# Side-chain preferences of a minibinder against bacterial ribonuclease H

The surface covered by the binder consisted of loops, short stretches of helix and part of a strand, and was rich in arginine and asparagine, with a few exposed hydrophobic side chains. It belongs to bacterial ribonuclease H, an enzyme that cleaves the RNA of RNA–DNA hybrids. The 65-residue binder lay across it as two helices joined by a loop.

Target sequence: MQKHLSGEDKTTAQAWIDGSSSGNPGLAGAGVIIKKGNEVLGSWQEFLGKTTNNVAEYKSLILAIRKSLELGIKRLVVYTDSELLHRQLTGRYRIRNPRIKELFAKVRELLKDLKDFRIKYIPREQNSEADRLARAARRRR

Starting binder sequence: SLSGLPPEEQIRVLTPALYALADRLWRPMEDSGQLNMENEARMDEIIERGDRVISRLEREVAAAQ

Backbone model:
Amino acid sequence: MQKHLSGEDKTTAQAWIDGSSSGNPGLAGAGVIIKKGNEVLGSWQEFLGKTTNNVAEYKSLILAIRKSLELGIKRLVVYTDSELLHRQLTGRYRIRNPRIKELFAKVRELLKDLKDFRIKYIPREQNSEADRLARAARRRR
Amino acid sequence: SLSGLPPEEQIRVLTPALYALADRLWRPMEDSGQLNMENEARMDEIIERGDRVISRLEREVAAAQ
Repeated sequence: MQKHLSGEDKTTAQAWIDGSSSGNPGLAGAGVIIKKGNEVLGSWQEFLGKTTNNVAEYKSLILAIRKSLELGIKRLVVYTDSELLHRQLTGRYRIRNPRIKELFAKVRELLKDLKDFRIKYIPREQNSEADRLARAARRRR
Repeated sequence: SLSGLPPEEQIRVLTPALYALADRLWRPMEDSGQLNMENEARMDEIIERGDRVISRLEREVAAAQ
């Protein structure tokens, strides 16, 4: 990618997200890391209670967007290892699960406060830190 | 049959089939208003298996470009 890796990328924050459940459904946690360039702006984790894997993935995205907005971020790229989440956010995939419909609507509402949003799929091995945070959060602390 | 078709054509056939399957799995729950977390998880897993096949094919197409 040599087109626009210059100073415009410096205004865009990056978030790595993961939702992890112990079984499906199961006790779940969300993990989020936000960076700008090489600087870690923060990391967060959240116990989600008992939920499905898909709910956990959506809640990790919501957590990332909320934290980004709190940090004053206007341009955000999110990295996920969930192919389903990525397809639902980027494609014309019709969401049928009512719980996911509600979460998708919440994502859409939160995104109105960002000037630019992109979500990218990455292999699981490239998302290990967010995975670690999510797994650690599967128990109430 | 899908055997022997190029990856792009397999995606074109499988994507609407997966969406039709998703519709058939979820319609009874939407019509009845019944929501059960265990059933959600099982239906999600079925759809995710189909989605993984499509995603693998999509990566093959991307790698060929």

All structures and binding outcomes described here were predicted computationally, and none was measured. Each round mutated the baseline, meaning the best design up to that point, and was judged against it.

## 1. Trp26Gln

Trp26Gln, in the binder's first helix, was predicted to destabilize the complex severely. The tryptophan had rested against target residues Arg96, Asn97 and Pro98, and without it the binder could not be placed reliably. Glutamine probably could not replace the broad, flat face of the indole.

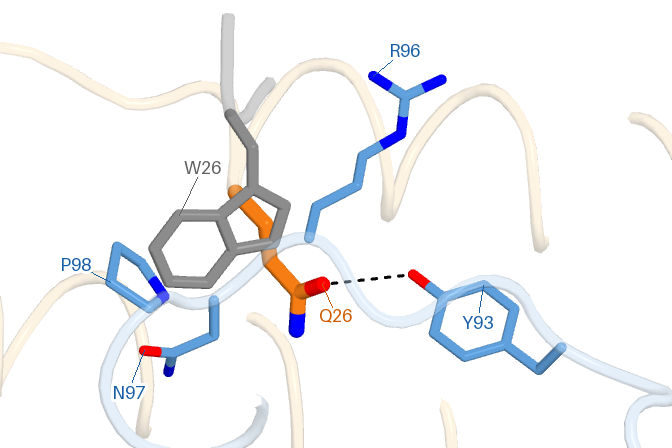
Trp26Gln with target Tyr93, Arg96, Asn97 and Pro98, showing the old side chain in gray, the new in orange and the target's residues in blue. Dashes in these pictures mark polar contacts in a single prediction; a bond that most other predictions lack is treated as absent in the text.

## 2. Asp44Glu

In the second helix, Asp44Glu scored below the baseline. The aspartate had hydrogen-bonded to the target's Asn54, whereas the variant's position was uncertain. Because the charge was conserved, the likely cause was the extra methylene, which would displace the carboxylate.

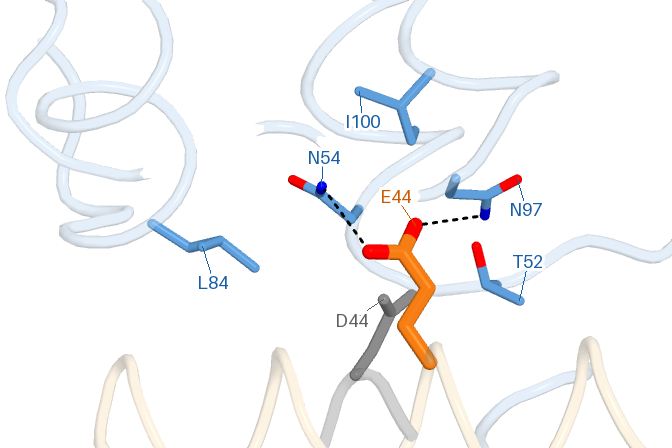
Asp44Glu among target Thr52, Asn54, Leu84 and Asn97.

## 3. Glu40Leu

Glu40Leu was computed to be highly unfavorable. Early in the second helix, the glutamate had lain against the target's Arg99 and formed a salt bridge with it. Leucine offers bulk without charge, and the lack of a well-defined complex suggested that packing alone was insufficient here.

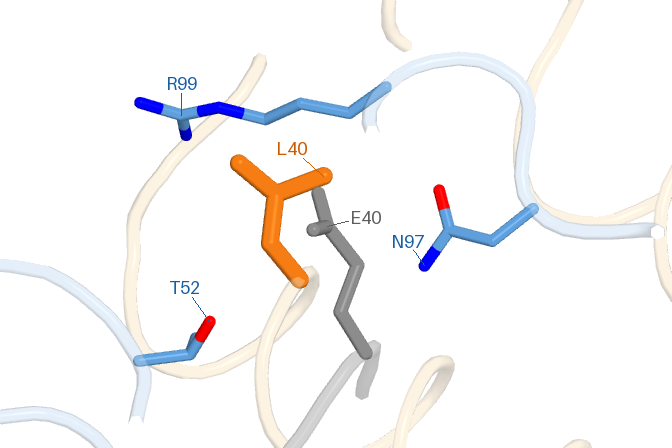
Glu40Leu beside target Thr52, Asn97 and Arg99.

## 4. Arg59His

Predicted affinity was essentially unchanged by Arg59His, and the baseline was kept. Near the binder's C-terminus, the arginine had formed a salt bridge with target Glu83. Histidine made no lasting contact, and binder Ser55 also lost its hydrogen bond to target Arg87. These peripheral interactions apparently contributed little.

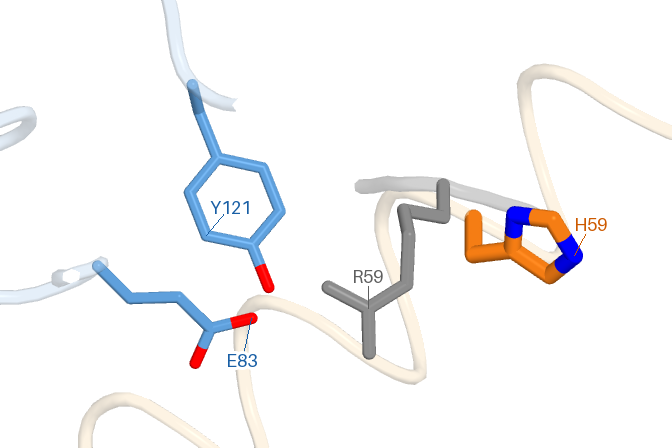
Arg59His with target Glu83 and Tyr121.

## 5. Ala41Tyr

Ala41Tyr scored far below the baseline. The alanine's methyl group had projected from the second helix onto Asn24, in a target loop. No dependable binding mode emerged with tyrosine, plausibly because the helix passed too close to the loop to admit a ring.

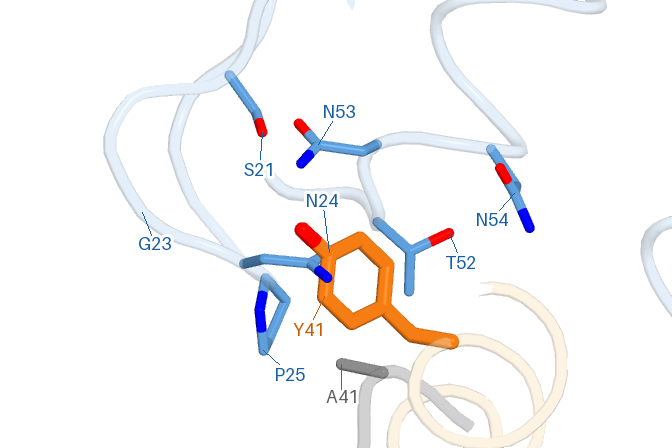
Ala41Tyr overlaid on the earlier design's pose, near target Asn24, Pro25, Thr52 and Asn53.

## 6. Glu48Leu and Glu58Gly

Together, Glu48Leu and Glu58Gly were predicted to destabilize the complex greatly. In the binder's second helix, Glu48 had touched target Leu84, and Glu58 had paired with target Arg87. The variant could not be docked with confidence. Removing acids from beside a basic surface may have been costly, as may placing glycine in a helix, but the two mutations were not separated.

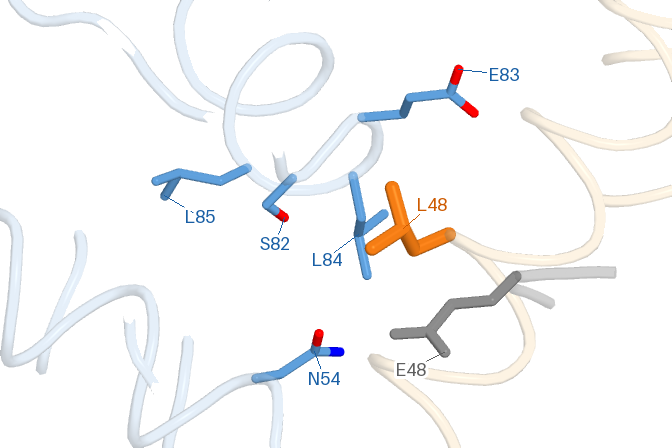
Glu48Leu superimposed on the earlier design's pose, with target Asn54, Glu83 and Leu84.

## 7. Arg42Ala

With Arg42Ala, predicted affinity was lower. The arginine had reached from the second helix to hydrogen-bond with the backbone of target Asn24. An alanine side chain cannot donate such a bond, which may explain why the variant's placement became uncertain.

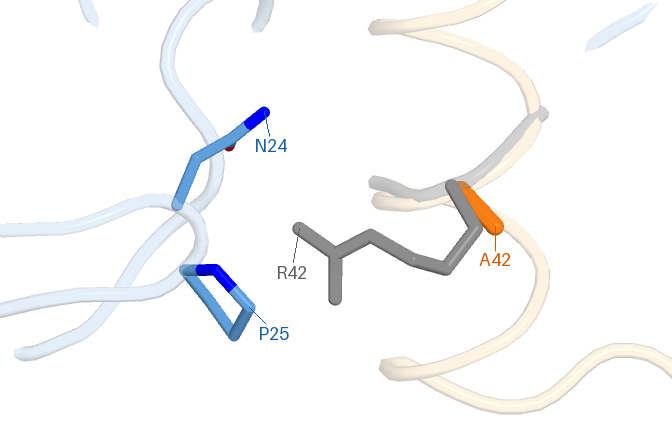
Arg42Ala laid onto the earlier design's pose, beside target Asn24 and Pro25.

## 8. Tyr19Gln

Tyr19Gln was predicted to stabilize the complex and entered the baseline. The tyrosine, in the first helix, had leaned only on target Tyr93. Glutamine preserved that contact, added packing against target Arg94 and hydrogen-bonded to its backbone. A flexible amide seemed better suited than a rigid ring to the exposed main chain of this loop.

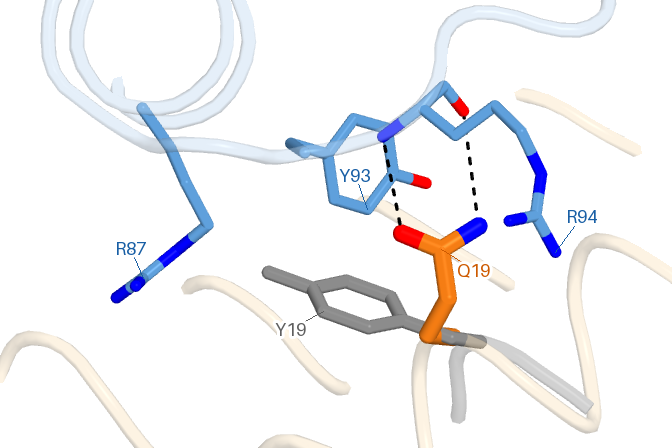
Tyr19Gln with target Arg87, Tyr93 and Arg94.

## 9. Glu40Trp

Glu40Trp scored far below the new baseline. The salt bridge to target Arg99 was no longer possible, and no convincing complex was obtained. As with leucine, added hydrophobic surface appeared to be no substitute for the carboxylate.

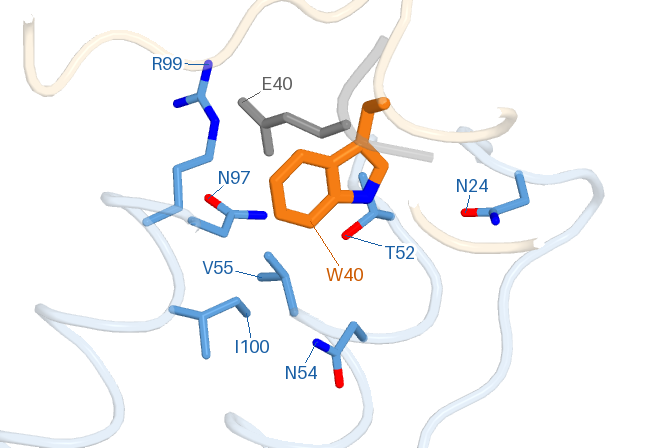
Glu40Trp overlaid on the earlier design's pose, among target Thr52, Asn54, Asn97 and Arg99.

## 10. Arg27Asp

Arg27Asp was computed to be roughly neutral and was not carried forward. In the baseline, this first-helix arginine had no persistent partner on the target, whereas aspartate formed a salt bridge with target Arg96. Exposed ion pairs often barely repay the cost of shedding water, which may have been the case here.

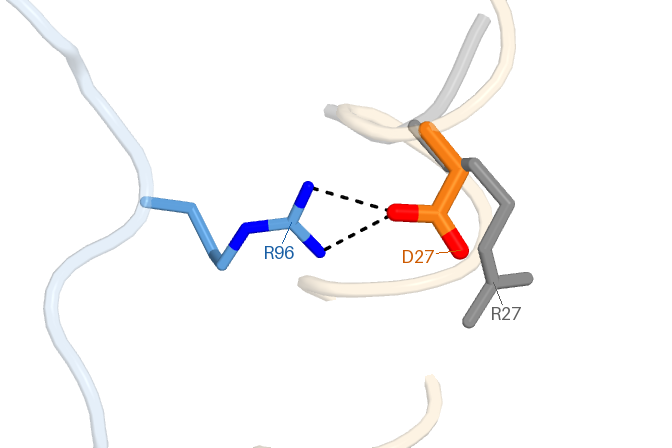
Arg27Asp opposite target Arg96.

## 11. Gln19Phe and Met37Glu

Predicted affinity was much lower when Gln19Phe was combined with Met37Glu. Phenylalanine could not keep the glutamine's hydrogen bond to the backbone of target Arg94. At the start of the second helix, glutamate put a charge where methionine had nestled against target Pro25, Lys50 and Thr51. Either change could have been responsible, and the modelled complex was too uncertain to distinguish them.

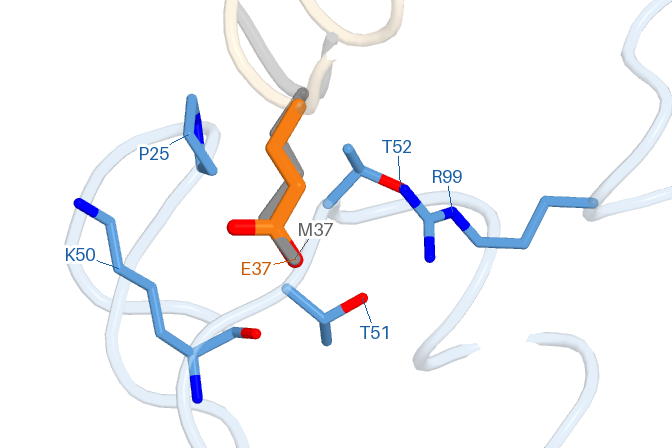
Met37Glu with target Pro25, Lys50, Thr51 and Arg99.

## 12. Glu40His

Glu40His was computed to be strongly unfavorable, and the binder again lacked a reliable placement. Histidine is polar but cannot supply a negative charge to target Arg99. That aliphatic, aromatic and polar replacements all fared alike pointed to the lost acid as their common defect.

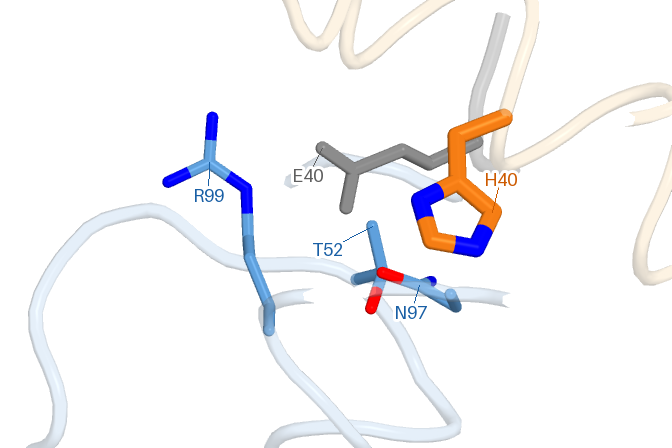
Glu40His superimposed on the earlier design's pose, with target Thr52, Asn97 and Arg99.

## 13. Ala41Thr

A large destabilization was predicted for Ala41Thr. Where alanine had fitted against target Asn24, even this modest enlargement left the binding mode unresolved. The result supported the tight fit inferred from tyrosine, although the β-branched threonine may also have weakened the helix.

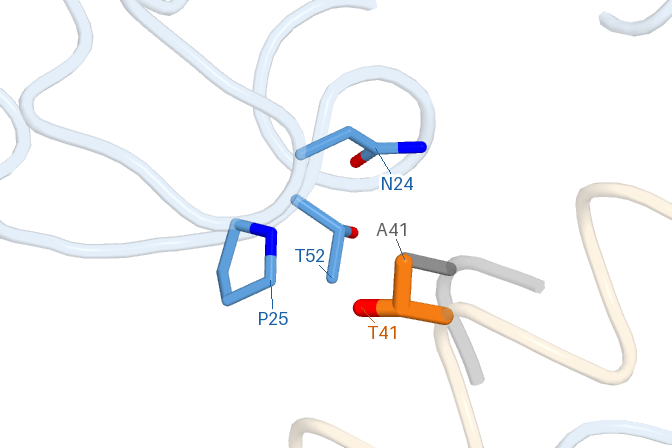
Ala41Thr beside target Asn24, Pro25 and Thr52.

## 14. Asp51Ile

Asp51Ile scored far above the baseline and was adopted. Midway along the second helix, aspartate had engaged only target Arg87, through packing and a salt bridge. Isoleucine gave up the charge but lay against target Glu83, Leu84 and Arg87. The leucine and the aliphatic stems of its charged neighbors probably formed a hydrophobic patch better served by a nonpolar partner.

Elsewhere, binder Ala22 gained contact with target Tyr93, and binder Asp23 with target Arg96. A salt bridge appeared between binder Glu58 and target Arg92, while that between binder Arg59 and target Glu83 disappeared.

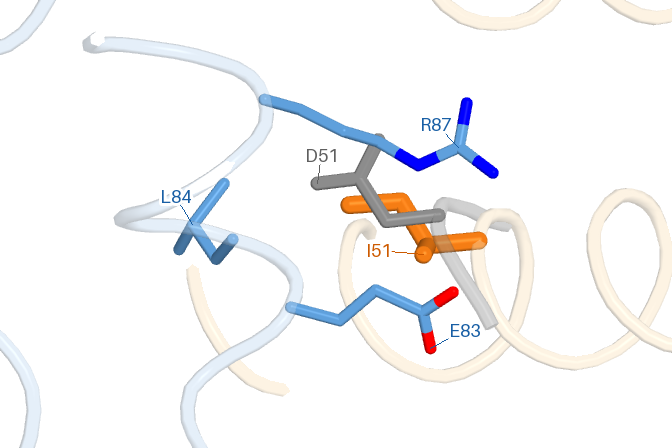
Asp51Ile with target Glu83, Leu84 and Arg87.

## 15. Ala41Glu and Asp44Asn

The pairing of Ala41Glu with Asp44Asn was computed to be very unfavorable. The new glutamate touched target Asn24 and Thr52 and hydrogen-bonded to the backbone of target Asn53. The asparagine rested on target Leu84, as the aspartate had in this baseline.

Binder Arg59 regained its bridge to target Glu83, but binder Gln19 parted from target Tyr93, and binder Arg42 lost its bond to the backbone of target Asn24. Accommodating glutamate may have shifted the binder, although the loss of charge at position 44 could also have contributed.

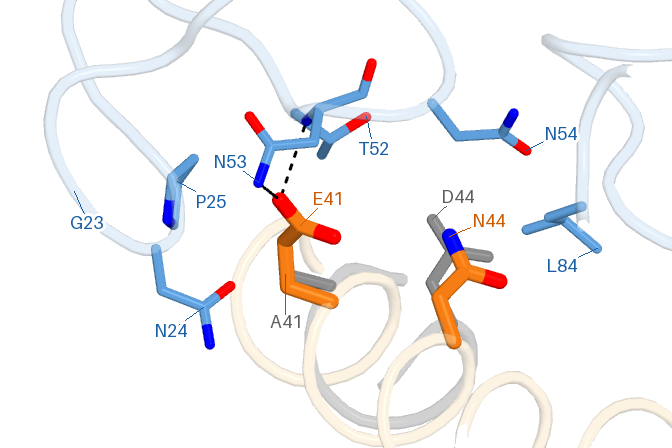
Ala41Glu and Asp44Asn among target Asn24, Thr52, Asn53, Asn54 and Leu84.

## 16. Ala22Gly and Pro28Ala

Predicted affinity was higher with Ala22Gly and Pro28Ala, and both first-helix mutations joined the baseline. Glycine only grazed target Tyr93, on which alanine had rested, and position 28 had no stable target contact before or after. Binder Trp26 regained packing against target Pro98, while binder Glu30 lost its salt bridges to target Arg96 and Lys101.

These contacts did not readily explain the gain. Replacing proline may have regularized the helix, but neither mutation was tested alone.

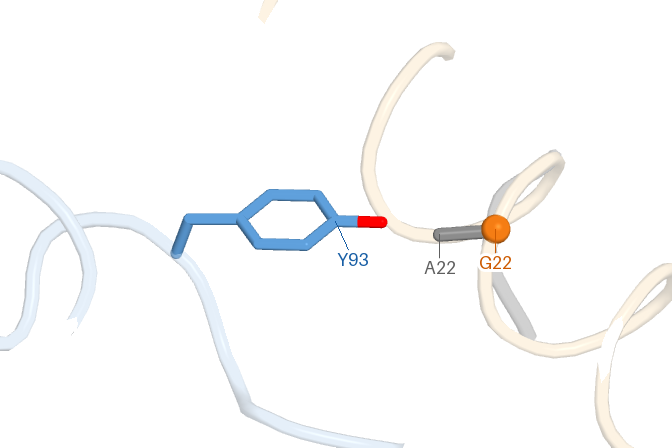
Ala22Gly beside target Tyr93.

## 17. Leu18Met and Asp44Asn

The variant carrying Leu18Met and Asp44Asn scored below the baseline. At position 18, in the first helix, both side chains merely brushed target Tyr93. At position 44, asparagine gave up the aspartate's hydrogen bond and packing with target Asn54 and lay on target Leu84 instead. Binder Trp26 lost contact with target Pro98, while binder Arg59 paired again with target Glu83. The lost bond to Asn54 was a plausible cause, consistent with round 2, though the methionine could not be excluded.

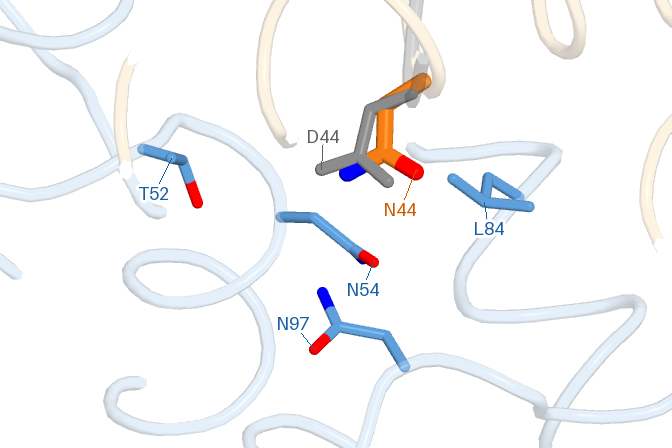
Asp44Asn with target Thr52, Asn54, Leu84 and Asn97.

## The final design and the target's preferences

The best design overall was that of round 16. It carried Tyr19Gln, Ala22Gly, Pro28Ala and Asp51Ile, had a confidently modelled interface and scored far above the starting design.

Final binder sequence: SLSGLPPEEQIRVLTPALQALGDRLWRAMEDSGQLNMENEARMDEIIERGIRVISRLEREVAAAQ

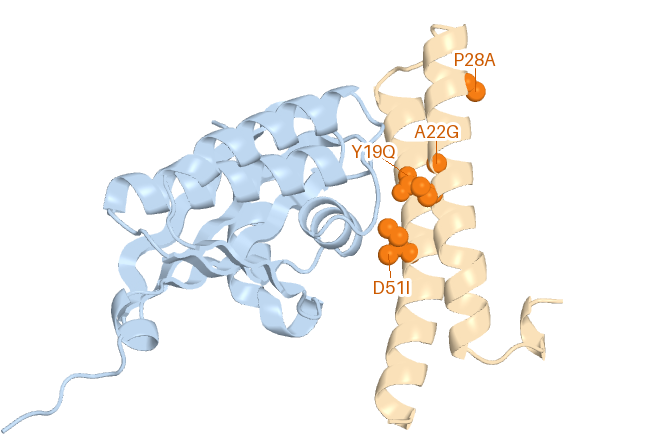
The whole final complex, with the target in pale blue, the binder in pale orange and the side chains that differ from the start as orange spheres.

The predictions favored a binder that surrounded a polar center with hydrophobic contacts. These came from a broad aromatic residue at position 26 against target Arg96 to Pro98, a nonpolar side chain at 51 against target Glu83, Leu84 and Arg87, and, less certainly, methionine at 37 beside target Pro25. In the center, they favored glutamate at 40 for target Arg99, the short acid aspartate at 44 for target Asn54, and alanine at 41 against target Asn24. Glutamine was preferred at 19, where it bonded to the target's backbone. Arginine was preferred to alanine at 42, although its backbone bond was not evident in the final complex.

The changes to avoid, according to the predictions, were removing the acid at binder position 40, enlarging 41, lengthening or probably neutralizing 44, and giving up the ring at 26. Replacing the glutamates at 48 and 58 together was also disfavored. Salt bridges from positions 27 and 59 made little difference to predicted affinity, so the value of a charge pair appeared to depend on where it sat.